Student: The target is ester cyclase: MRSATSTALRVVARNLELYDTGNVAGADEVFAPDVIDHNPAGDAASGIDGMRALIAAVRDGFTGTQHRILFQQELPGGWVVLHWRMTGTHTGDAFGFAASGNPVDINGTDIIRVVDGEITEIHHVEELLKLTQQISSGAQSA

The starting nanobody, numbered sequentially along its chain, is: QVQLVESGGGLVQAEGSLRLSCLVSGDFLRGYKMGWYRQAPGKQREFVARISEDGFELYADSVRGRFTISKDNSKKTLYLQMGSLQPEDTAVYYCRLRRIPMYWGQGTQVTVSS

Tutor: Every structure and binding effect we discuss is computed rather than measured.

Student: The first variant is Y32F+F56L+E57D. The binder's Y32 grazes target D28, its F56 rests against target R10 and R14, and its E57 backbone hydrogen-bonds to that R10. True or false: this variant and the starting sequence bind about equally?

Tutor: False; predicted binding is far worse, with no reliable placement on the target. Losing the ring that lies against two arginines is a plausible cause, but the three replacements are not separated.

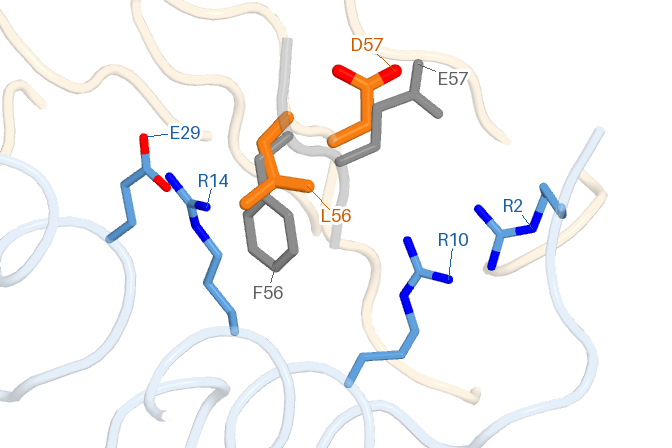
F56L and E57D near target R10, R14 and E29, with old side chains gray, new ones orange and target residues blue. Throughout, dashed lines are the polar contacts of just the one model drawn; the text follows the consensus of the predictions, so the two can differ.

Student: Rate F56I alone, at that same contact with target R10 and R14.

Tutor: Very harmful, by prediction. No dependable complex emerges. Isoleucine is still hydrophobic, so the arginines probably favor a flat aromatic face over a branched side chain.

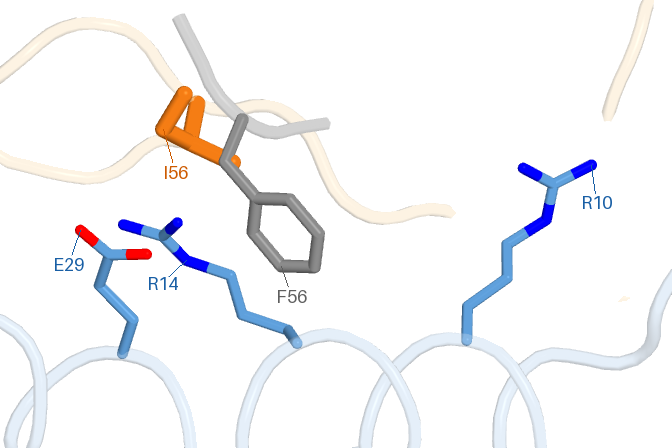
F56I beside target R10, R14 and E29.

Student: Binder S52 sits against target E29, and the backbone of binder Y59 hydrogen-bonds to target T7. Is S52R+Y59F likely to harm binding?

Tutor: Yes, it is expected to do great harm, and the binding mode becomes uncertain. Arginine may be too bulky beside target E29 despite its complementary charge, though the lost tyrosine hydroxyl could also matter.

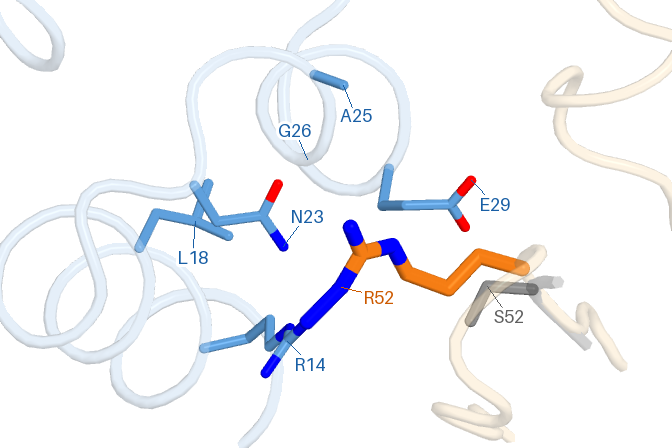
S52R among target R14, L18, A25 and E29.

Student: S52A+D54S+F56Y also alters binder D54, which forms a salt bridge with target R14 but lies near the like-charged E29. Binder S52 touches that glutamate, and F56 the two arginines. My claim is that binding stays about equal.

Tutor: False; the variant is predicted to bind better and becomes the parent sequence. A52 still touches target E29, S54 hydrogen-bonds to it, and Y56 lies against target R14 and E29. The binder shifts: its K33 gains hydrogen bonds to the backbone of target D28 and F31 and a salt bridge with target E118, while its R98 and R99 let go of D28. Trading charge repulsion for a hydrogen bond may help, but no single replacement can take the credit.

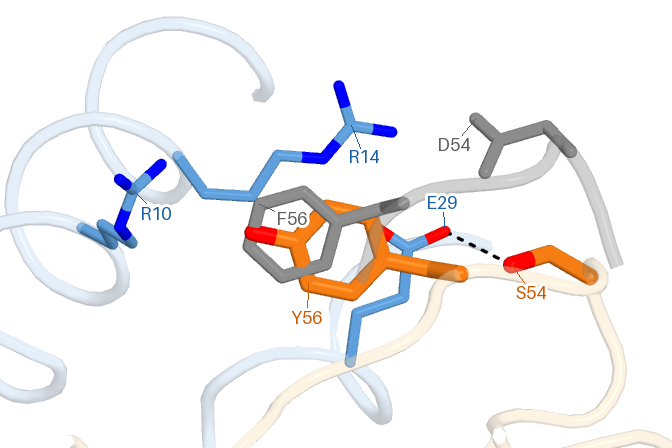
F56Y and D54S with target R10, R14 and E29.

Student: Rate S54D+Y56S+R99M. Binder S54 and Y56 hold those contacts with target E29 and R14, while binder R99 now has no lasting partner.

Tutor: Severely harmful, the predictions say, leaving no trustworthy pose. Returning an acid beside target E29 and removing the ring could both contribute.

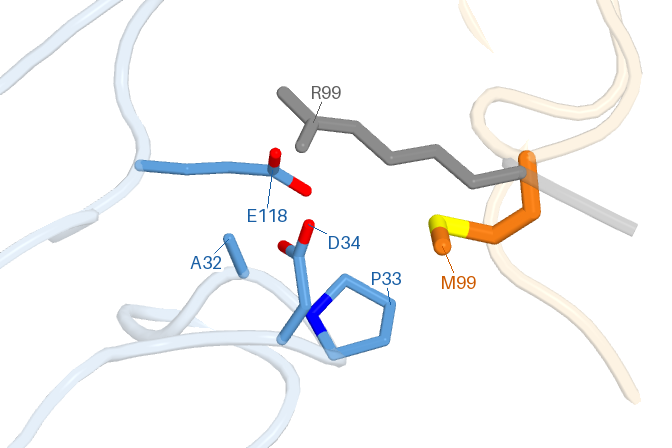
R99M near target P33, D34 and E118, with the variant laid onto the earlier design's pose.

Student: Binder L58 nestles against target T7, V11 and G117. Is L58V likely to be harmful?

Tutor: No, it is predicted to be beneficial, and it joins the parent sequence. V58 touches only target G117. Binder Y37 also leaves target D116, and binder D61 loses its backbone hydrogen bond to target T7. These losses do not explain the gain; perhaps the shorter side chain fits with less strain.

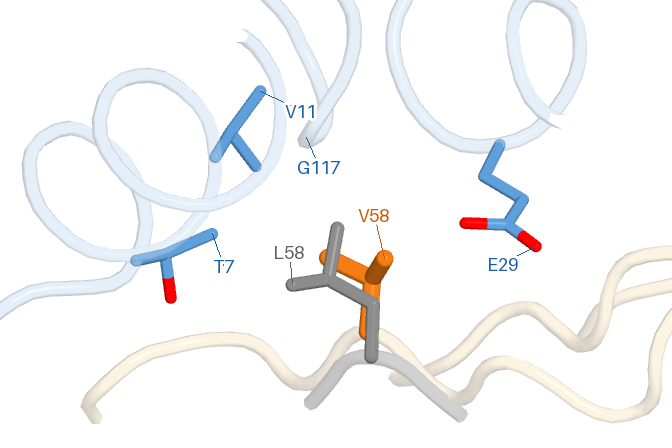
L58V with target T7, V11, E29 and G117.

Student: Binder R50 hydrogen-bonds to the backbone of target D116 and G117, and both it and binder R98 form salt bridges with target E118. True or false: R50K+R98Y binds about as well as the parent sequence?

Tutor: True, as modelled, so the parent sequence stays. K50 keeps the bond to target G117 and the salt bridge, while Y98 only brushes target E118. Binder Y37 gains a hydrogen bond to target D116, and binder K33 loses one to target F31. Lysine's positive charge seems to cover much of arginine's job.

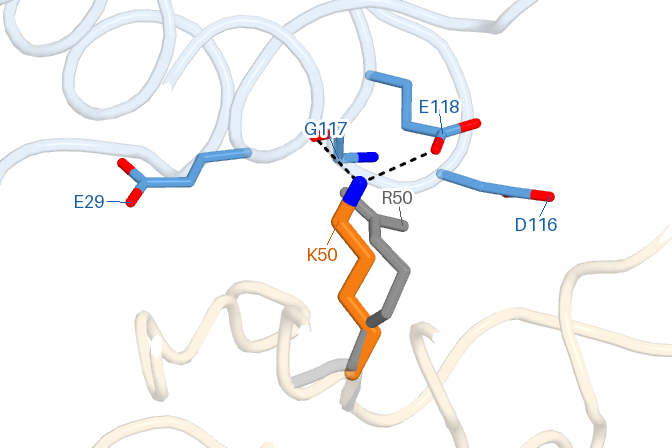
R50K beside target D116, G117 and E118.

Student: How would you rate L29F? Binder L29, in CDR1, makes no consistent target contact.

Tutor: Neutral for predicted binding, and it is not kept. F29 does not engage the target either, which probably explains it.

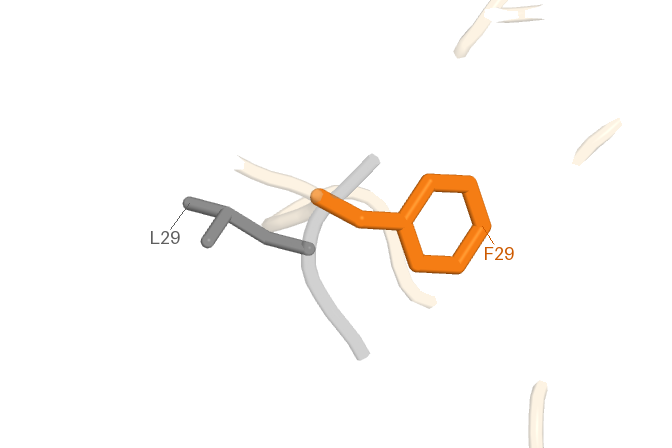
L29F, with no target residue close enough to draw.

Student: Is G31V+S54R+R98Y likely to be harmful? Binder G31 skims target D28, binder S54 hydrogen-bonds to target E29, and binder R98 pairs with target E118.

Tutor: Yes, computed binding is much worse. V31 has no stable contact, R54 merely grazes target A25, and Y98 leans on target E118. Binder R64 also loses its bond to the backbone of target T5. Since Y98 appeared in a neutral variant, I suspect the lost serine hydrogen bond or the valine replacing a flexible glycine.

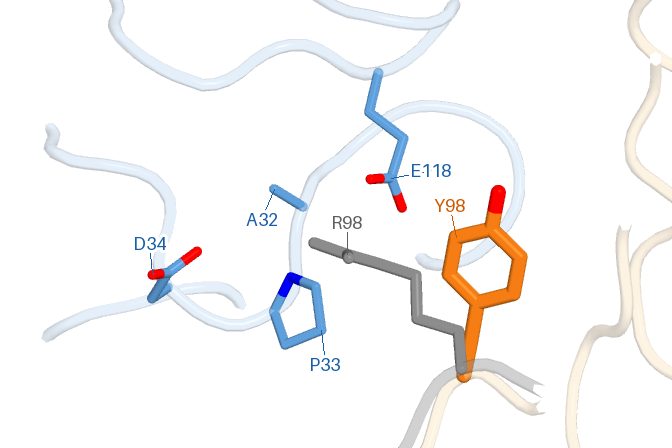
R98Y near target A32, P33, D34 and E118.

Student: R98Q+I100G changes the binder's CDR3, where R98 bridges to target E118 and I100 has no regular partner. I claim it binds about like the parent sequence.

Tutor: False; it is expected to bind better, and both replacements carry forward. Q98 lightly touches target P33 and E118, and G100 has no lasting contact. The contacts do not explain the improvement, though the bridge may be dispensable because binder K33 and R50 already pair with that glutamate.

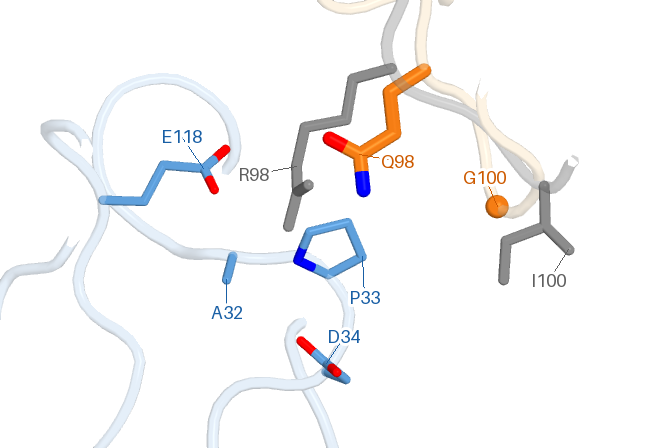
R98Q and I100G near target A32, P33, D34 and E118.

Student: Rate Y56V+V58I. Binder Y56 lies against target R14 and E29, and binder V58 against target G117.

Tutor: Strongly harmful in the predictions. V56 keeps target E29 but loses R14, and I58 meets target V11 instead of G117. This fits a need for a ring at binder position 56, although the larger residue at 58 may add to the cost.

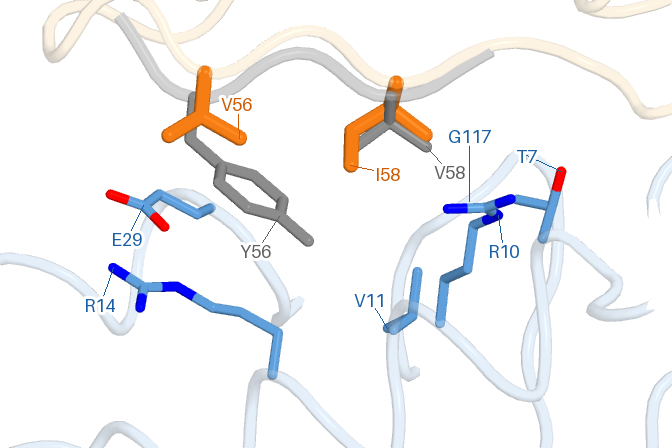
V58I and Y56V with target V11, R14, E29 and G117.

Student: Binder F28 has no stable contact, and binder Q98 only brushes target P33 and E118. Is F28T+Q98R likely to hurt?

Tutor: No, it is predicted to be neutral, and the parent sequence stands. T28 stays unengaged. R98 rests on target P33 and restores the bridge to E118, while binder R50 loses its bond to the backbone of target G117. Again, that extra salt bridge appears to add little.

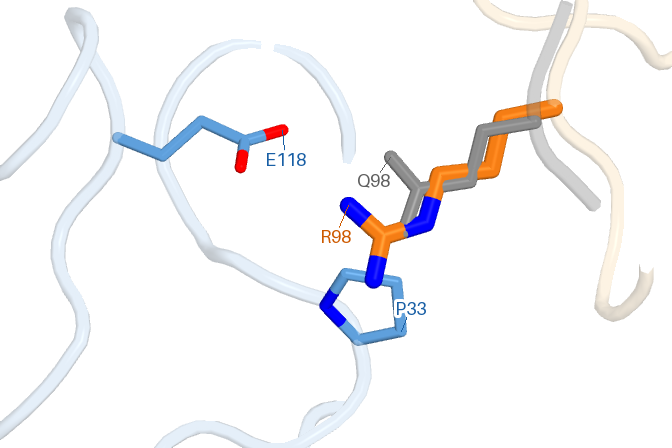
Q98R beside target P33 and E118.

Student: L29F comes up on the current parent sequence, where binder L29 still lacks a steady partner. About equal binding, true or false?

Tutor: True, by prediction, so leucine stays. F29 again finds no lasting contact, so the target presumably senses little difference.

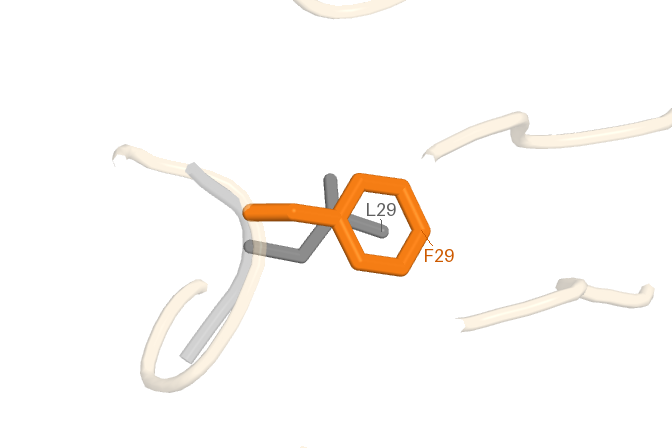
L29F, with no target residue near enough to show.

Student: Rate Y59W, where binder Y59 hydrogen-bonds through its backbone to target T7.

Tutor: Harmful to modelled binding. W59 keeps that bond, but binder R64 loses its own to target T7. The larger ring may disturb the neighboring binder residues.

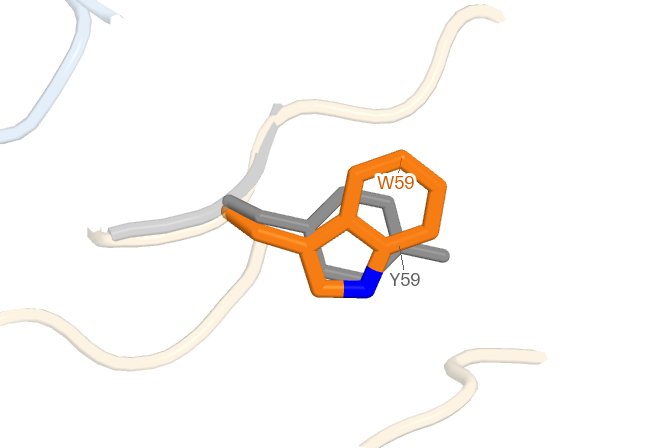
Y59W, with no target residue within drawing range.

Student: Is R50V+Y56R+Y59R likely to be harmful? Binder R50 holds target D116, G117 and E118, binder Y56 covers target R14 and E29, and binder Y59 bonds to target T7.

Tutor: Yes, predicted binding is far poorer, with no convincing arrangement of the complex. Valine cannot supply arginine's polar contacts, and R56 would put positive charge near target R14, but the blame cannot be apportioned.

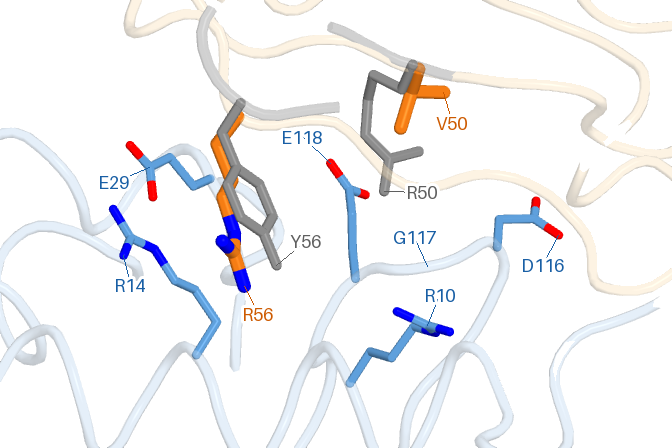
Y56R and R50V near target R14, E29, D116 and E118, with the variant laid onto the earlier design's pose.

Student: Binder A52 touches target E29, and binder Y56 touches target R14 and E29. Claim: A52I+Y56F binds about as well as the parent sequence.

Tutor: False; it is computed to bind far worse. I52 still meets target E29, and F56 contacts target R10, R14 and E29. Binder E57 regains its backbone bond to target R10, while binder R64 loses its hold on target T7 and R10. Phenylalanine served in the starting design, so bulk at binder position 52 is my suspect, though the missing hydroxyl may count too.

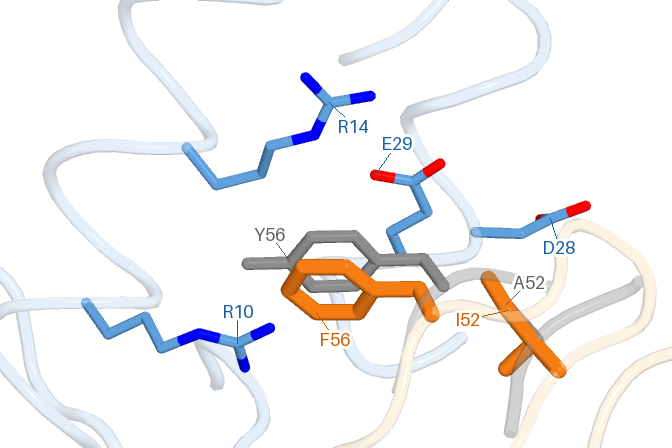
Y56F and A52I with target R10, R14, D28 and E29.

Student: Rate K33H+R50N+Y56E. Binder K33 and R50 bond to the target backbone and pair with target E118, while binder Y56 rests on target R14 and E29.

Tutor: Very harmful, according to the predictions, and no credible pose remains. It probably suffers from losing two positive charges near target E118 and from swapping the ring for an acid beside target E29.

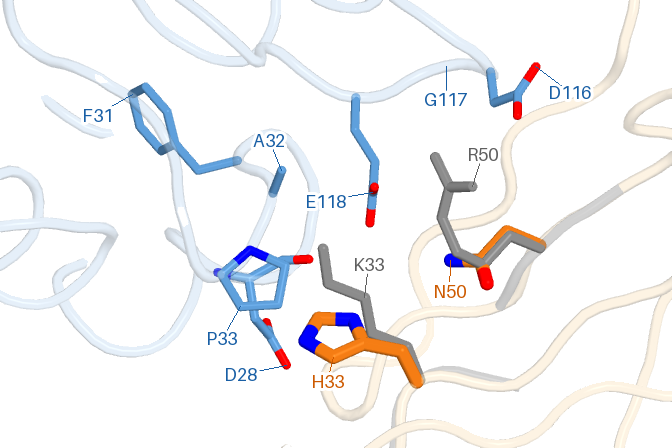
K33H and R50N near target D28, F31, D116 and E118, with the variant laid onto the earlier design's pose.

Student: Which design comes out best overall?

Tutor: The one carrying S52A+D54S+F56Y+L58V+R98Q+I100G, which has a confidently modelled interface and is predicted to bind far better than the start: QVQLVESGGGLVQAEGSLRLSCLVSGDFLRGYKMGWYRQAPGKQREFVARIAESGYEVYADSVRGRFTISKDNSKKTLYLQMGSLQPEDTAVYYCRLQRGPMYWGQGTQVTVSS

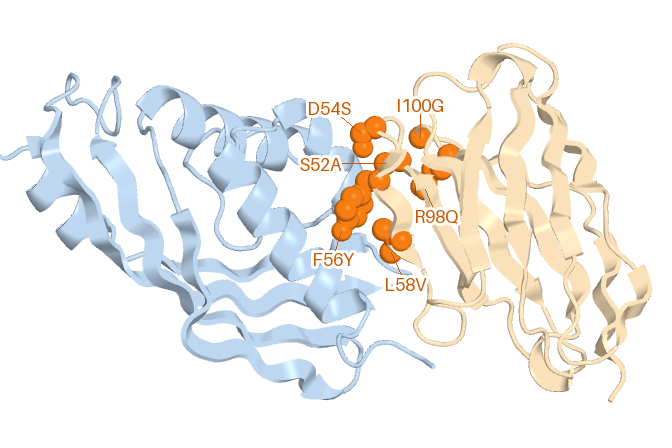
The final complex, with the target pale blue, the binder pale orange and side chains that differ from the start as orange spheres.

Student: So what does this target want from a binder?

Tutor: The predictions favor positive side chains at binder positions 33 and 50, reaching target E118 and the nearby backbone, and an aromatic ring at binder 56 against target R14. Beside target E29, they favor a small residue at binder 52 and a small, uncharged hydrogen-bonding one at 54, although those replacements are only seen in combination. At binder 58, valine is preferred to leucine. Binder F47 rests on target D116, and binder Y59, D61 and R64 hold target T7.

In the binder's CDR3, Q98 with G100 is favored, and another salt bridge to target E118 seems unnecessary. The predictions argue against losing the binder's ring at 56 or putting tryptophan at 59 and, less directly, against bulk at 52, charge at 54, or removing the positive pair at 33 and 50.